The binder covers a largely helical surface on a UPF0033 domain-containing protein from Pseudoalteromonas, where exposed hydrophobic side chains lie beside a cluster of positive charges. All structures and binding outcomes described here are predictions, and none has been tested by experiment.

Target sequence: MLSAKQGNVNIMVEVDLRSLRCPQQFVQFKLALKRAQGDHRRLLLLLNTNTQEFTDIERYLKKQGLSYALQRQPSFYRLIVEI

Starting sequence of the 94-residue minibinder: PSVTITINGKSIEISEDEELTERSIKNRIKDIVAGEGFNGNVQAQAESEEERRLLRRIMRVIQRLLMNFDDDEEDDDVEEALITLFLALWRAVN

Structure prediction before any mutation:
Amino acid sequence: MLSAKQGNVNIMVEVDLRSLRCPQQFVQFKLALKRAQGDHRRLLLLLNTNTQEFTDIERYLKKQGLSYALQRQPSFYRLIVEI
Amino acid sequence: PSVTITINGKSIEISEDEELTERSIKNRIKDIVAGEGFNGNVQAQAESEEERRLLRRIMRVIQRLLMNFDDDEEDDDVEEALITLFLALWRAVN
Repeated sequence: MLSAKQGNVNIMVEVDLRSLRCPQQFVQFKLALKRAQGDHRRLLLLLNTNTQEFTDIERYLKKQGLSYALQRQPSFYRLIVEI
Repeated sequence: PSVTITINGKSIEISEDEELTERSIKNRIKDIVAGEGFNGNVQAQAESEEERRLLRRIMRVIQRLLMNFDDDEEDDDVEEALITLFLALWRAVN
């Protein structure tokens, strides 16, 4: 049963971090994570191909015990966090 | 130089000579939000390069705090205040 008024229902909190560098990237990630946890929705991050820049994100997610999947795309990464 | 940061309507002054550690910054934030929690209000300004440099030092400390933050052991209000403060400092510097 779907509501036609919302159009495409957002089942994930989507945040594009591709243009950001640390430290701002990590802080925006933390903000997005808190939003997703508060809304009980999964988190989708769009990350650039510079993998060294999101190593801190993966380390943090593992420390918190959060499951995630990293999916490579032609020009960026998708990181999906289970809440 | 020194900068004035307002959090929860309470002003704190941080000087260049002050020791800026993760513990000192976290404790100041904890004290501010201890009674009523974080209300979302943060203000910060920088008008000189010296002030901007001091804000960048504070921002680096906040980043380290957030990277080492343990959701099981830390107050959500403290984390929210740290994130909001970082973003306010970022805007004030840039």

On the target, P23, F26, V27 and L31 form the hydrophobic patch, and K30, K34 and R35 supply the charge. The binder's third helix runs along this stretch, with E79 and E80 at the basic end, I83 in the middle, and F86, L87 and W90 toward the other end. Its second helix also reaches the patch and, with the following loop, extends to target D56, Y60, K63 and Q64. Each step applies one or more swaps to the best design so far and is judged against it.

The first step combines D71→E and E79→L, and computed binding goes down. In the starting design, loop residue D71 hydrogen-bonds to target Y60, while E79 forms salt bridges with target K30 and K34. Glutamate keeps the loop's charge but extends its reach, and leucine cannot pair with a lysine's charge at all. The variant cannot be placed reliably on the target, so either swap could be responsible, and neither is kept.

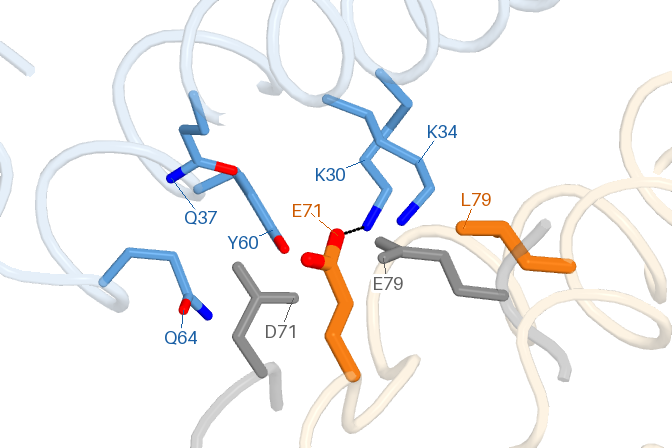
D71→E and E79→L near target K30, K34, Q37, Y60 and Q64, with old side chains in gray, new ones in orange and target residues in blue. These views use one predicted model apiece and draw its polar contacts as dashes; the text follows the consensus of the predictions, so the two can differ.

With F86→W in the third helix, the modelled interface improves. Tryptophan rests against target P23, Q24 and V27, just as phenylalanine does. Since the partners are unchanged, the gain probably comes from the larger ring covering them more fully. W86 is carried forward.

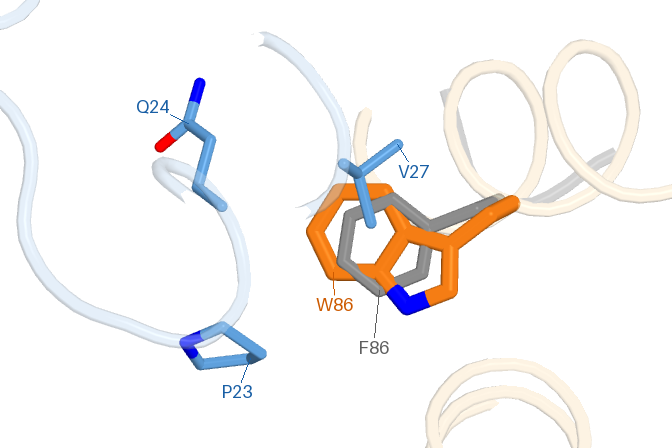
F86→W beside target P23, Q24 and V27.

Next come D76→S and T84→Y, both in the third helix, and computed binding goes up sharply. D76 forms a salt bridge with target K34, and serine holds the same lysine through hydrogen bonding that includes the backbone. T84 has no lasting contact, whereas tyrosine lies against target L31 and hydrogen-bonds to R35. A ring tipped with a hydroxyl suits this border between nonpolar and charged surface, although the share of each swap cannot be separated. Both enter the best design so far.

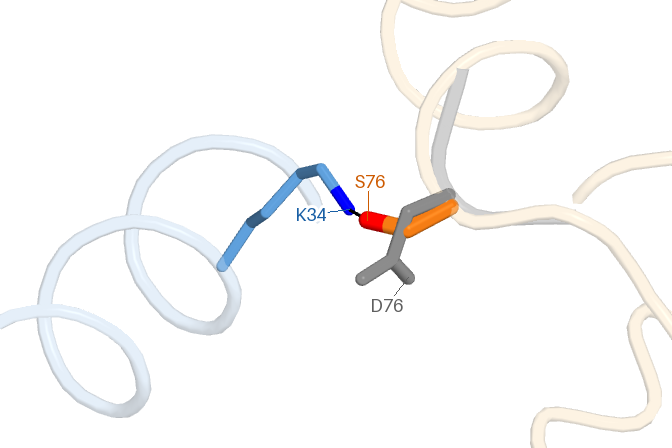
D76→S beside target K34.

The modelled interface deteriorates severely when E79→V is paired with W86→I. Valine removes the charge facing target K30 and K34, and isoleucine replaces the broad ring over target P23, Q24 and V27. Both new residues also branch close to the backbone, which tends to be less favorable in a helix. No dependable model of the complex emerges, so these explanations rest on the earlier contacts. E79 and W86 stay.

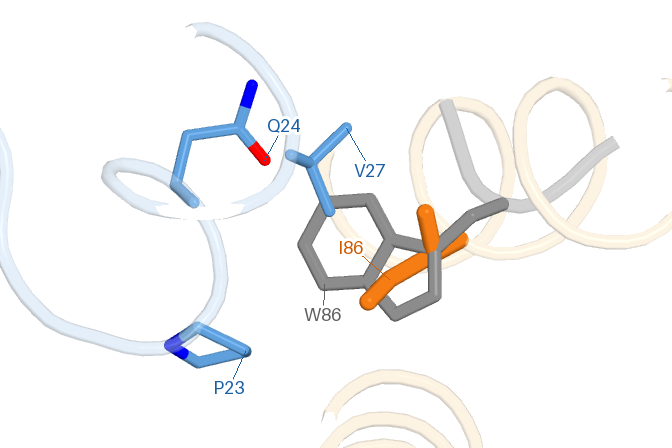
W86→I with target P23, Q24 and V27.

The single swap L66→M, in the second helix, sends computed binding steeply down. L66 makes a backbone hydrogen bond to target K30, whereas methionine lies against V27 and lacks that bond. Binder E79 also gains packing against target K34. Because a side-chain swap removes no backbone atoms, the lost bond may reflect a shift in how the helix sits, but the contacts hardly explain so large a drop. Leucine is retained.

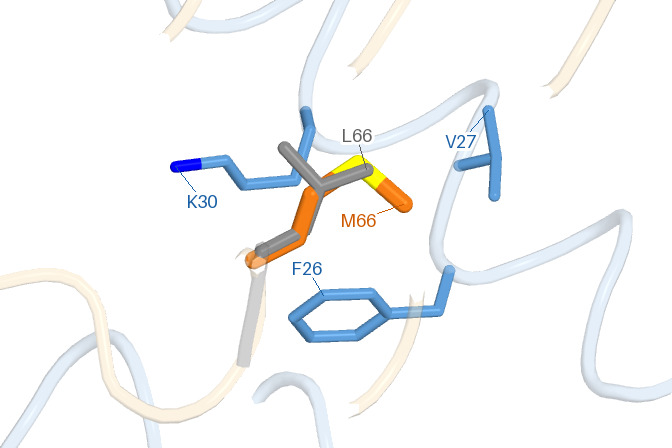
L66→M among target F26, V27 and K30.

After L87→A in the third helix, the modelled interface deteriorates greatly. Leucine covers target V27, in the middle of the hydrophobic patch, and alanine's methyl group is probably too short to do so. The prediction no longer settles on a trustworthy arrangement of the two chains. As the only swap in this step, it points to a need for nonpolar bulk here, and L87 remains.

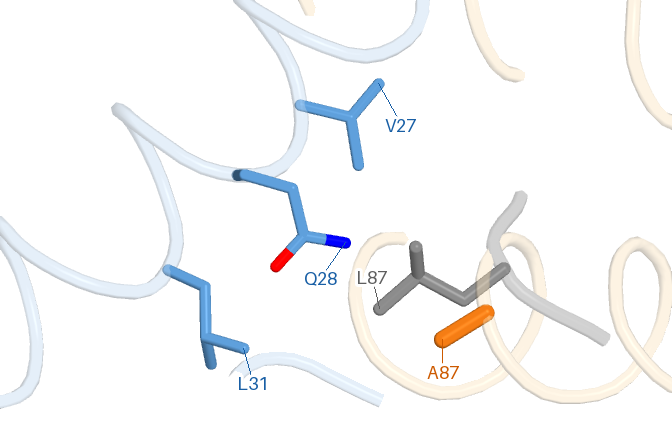
L87→A facing target V27, Q28 and L31.

Computed binding goes up with Q63→L in the second helix and F69→W in the loop. Leucine keeps glutamine's contact with target P23 and is plausibly a better match for the nonpolar proline ring. Tryptophan preserves the backbone hydrogen bond to target Q64, which says little about the role of its side chain. Elsewhere, binder L66 now leans on target K30 and binder L87 reaches target Q28, suggesting a closer fit. Neither swap can be credited alone, and both join the best design so far.

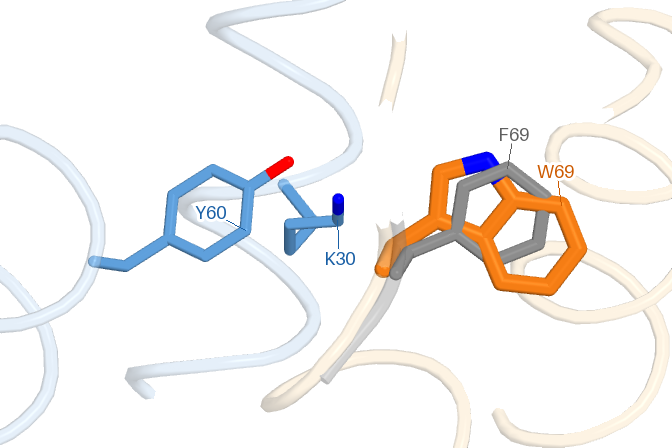
F69→W near target K30 and Y60.

The following step makes E79→W and Y84→K, and the modelled interface deteriorates sharply. Tryptophan spreads over target K30, L31 and K34 but gives up the salt bridges. Lysine at 84 loses tyrosine's hold on target L31 and R35, and may be repelled by this basic surface. Binder S76 also stops hydrogen-bonding to target K34, and binder L66 leaves target K30. The added packing apparently cannot make up for these losses, and the pair is dropped.

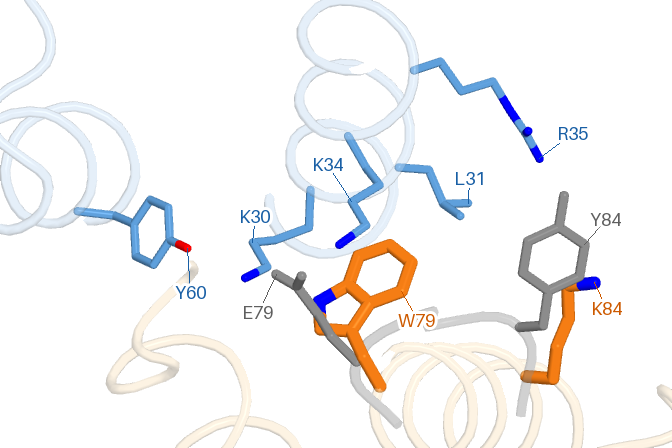
E79→W and Y84→K with target K30, L31, K34, R35 and Y60.

When L66→K accompanies I83→W, computed binding goes down by a wide margin. Both original residues touch target K30, and I83 also meets L31. Lysine would bring a positive charge next to K30, while tryptophan may be too large for the middle of the interface. Both ideas are tentative, since the variant's position on the target is uncertain. The best design so far is unchanged.

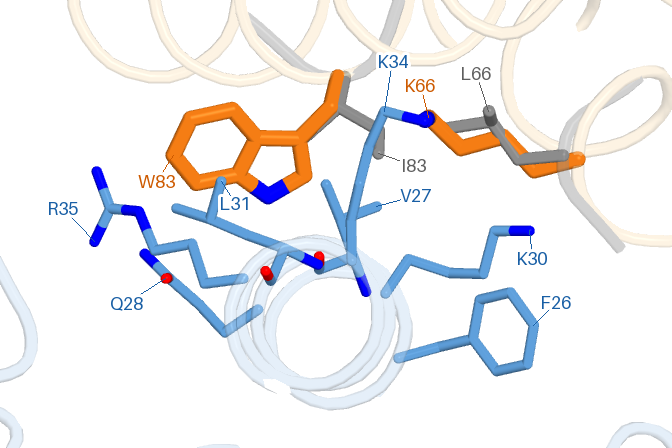
L66→K and I83→W, laid onto the earlier design's pose, with target F26, V27, Q28, K30, L31, K34 and R35.

With W86→V alone, the modelled interface deteriorates. Valine still touches target P23 and V27 but no longer reaches Q24. The binder seems to resettle: its M59 meets target P23, its L63 meets F26 and its D71 pairs with K30, while its L66 and S76 lose their contacts with K30 and K34, respectively. The result agrees with the earlier preference for tryptophan over phenylalanine, suggesting that side-chain area matters here. W86 is kept.

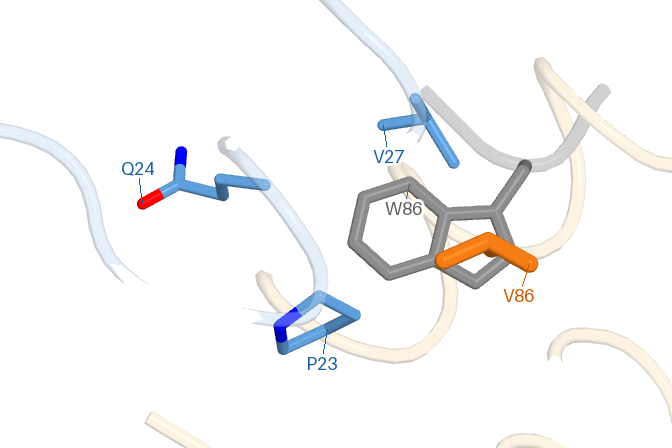
W86→V against target P23, Q24 and V27.

Combining M67→L with W86→Q brings computed binding far down. In the second helix, leucine maintains methionine's packing against target F26 and D56 and adds a backbone hydrogen bond to K63. Glutamine at 86 retains only target V27, and among other shifts, binder L87 loses target Q28. A smaller, polar residue at 86 is a plausible cause given the valine result, though a cost from L67 cannot be excluded. Neither swap is adopted.

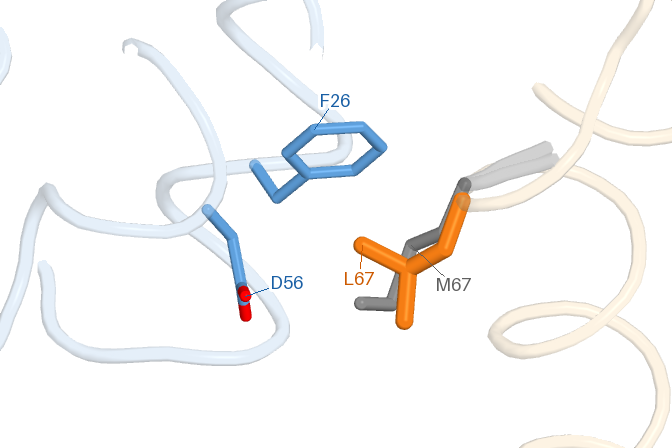
M67→L beside target F26 and D56.

The swaps N68→S and I83→V are made together, and the modelled interface deteriorates. At the end of the second helix, N68 has a backbone hydrogen bond to target K63, which serine only grazes. Valine at 83, one carbon smaller than isoleucine, keeps target L31 but loses K30. Each swap thins a different part of the interface, so either may contribute, and both are discarded.

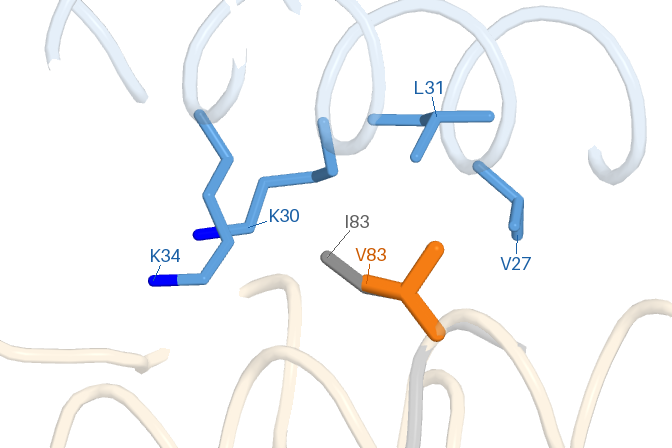
I83→V among target V27, K30, L31 and K34.

For the adjacent swaps L66→F and M67→Q, computed binding goes down. Phenylalanine touches target V27 as well as K30. Glutamine, however, leaves target F26 and D56 and merely brushes K63, while binder N68 loses its backbone bond to that lysine. A polar amide is probably a poorer partner for the F26 ring than methionine, although the swaps are not tested separately. L66 and M67 stay in place.

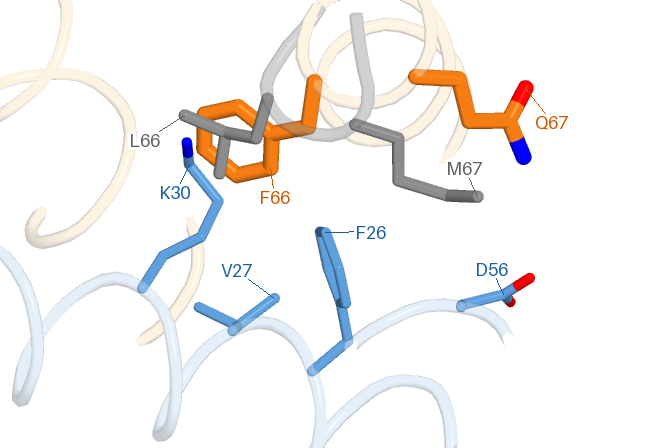
L66→F and M67→Q with target F26, V27, K30 and D56.

With D70→K and W90→F, computed binding holds about steady. Loop position 70 has only a glancing contact with target Q64 whichever charge it bears, and phenylalanine at 90 lies against target Q24 as tryptophan does. Binder D71 gains a hydrogen bond to target Y60 as binder N68 loses its bond to K63. These peripheral positions appear tolerant, unless opposing effects cancel. The variant does not replace the best design so far.

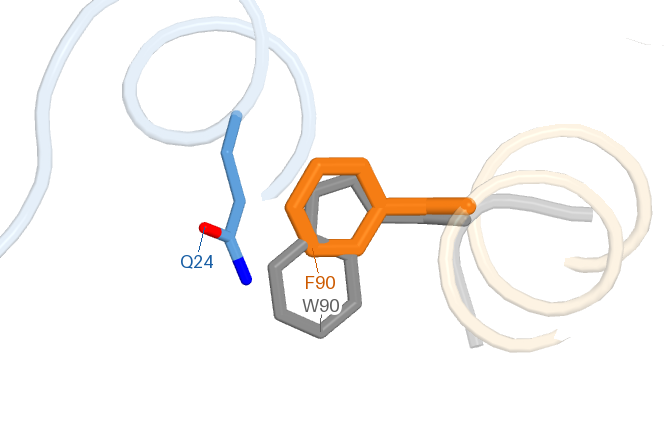
W90→F beside target Q24.

The modelled interface deteriorates under L63→T and W69→Y. Threonine still meets target P23, though with less nonpolar surface, and tyrosine keeps the backbone bond to target Q64 while adding one to Y60. Binder E79 gains packing against target K30, but binder L87 loses Q28. Extra hydrogen bonding thus does not guarantee a gain, and the contacts leave the cause unclear. L63 and W69 are retained.

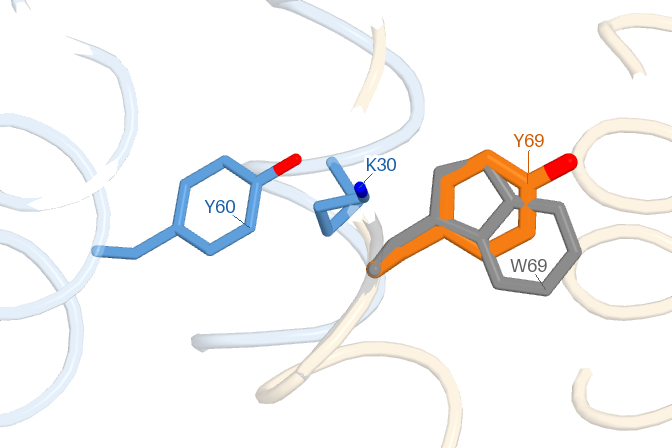
W69→Y near target K30 and Y60.

The swap I83→L exchanges one isomer for another, and computed binding goes down. Leucine touches target V27 in addition to K30 and L31. Despite some new contacts nearby, binder Y84 loses its hydrogen bond to target R35, S76 its backbone bond to K34, and L66 its packing against K30. Isoleucine's particular shape may seat the helix so that these neighbors can engage, a reading compatible with the valine and tryptophan variants. I83 stays.

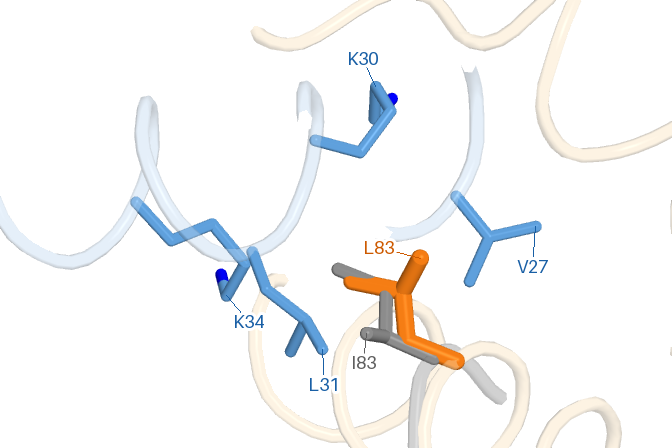
I83→L among target V27, K30, L31 and K34.

The best design overall carries Q63→L, F69→W, D76→S, T84→Y and F86→W. Its interface is predicted with confidence, and its computed binding is far above that of the start.

Final sequence: PSVTITINGKSIEISEDEELTERSIKNRIKDIVAGEGFNGNVQAQAESEEERRLLRRIMRVILRLLMNWDDDEEDSDVEEALIYLWLALWRAVN

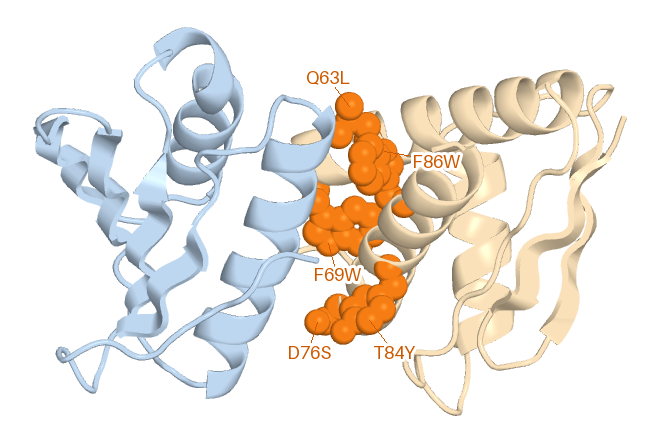
The whole final complex, with the target in pale blue, the binder in pale orange and the side chains that differ from the start as orange spheres.

Against this target, the predictions favor a binder that covers the hydrophobic patch closely and offers polar partners to its basic edge. On the third helix, the clearest evidence is for a large aromatic at 86 over target P23, Q24 and V27, leucine at 87 over V27 and Q28, and isoleucine at 83 against K30 and L31. Paired swaps also support an acid at 79 for target K30 and K34, serine at 76 for K34, and tyrosine at 84 spanning L31 and R35. On the second helix, the favored residues are nonpolar: leucine at 66 and, less certainly, leucine at 63 and methionine at 67, followed by N68 and W69 with their backbone bonds to target K63 and Q64.

Binder positions 70 and 90 seem to allow some variety. The predictions disfavor smaller side chains at 86 and 87, and even conservative replacements such as methionine at 66 or leucine at 83. With the caution due to paired swaps, they also argue against removing the acid at 79, placing polar residues at 63 or 67, and putting lysine at 66 or 84, where it would face the target's own positive charge.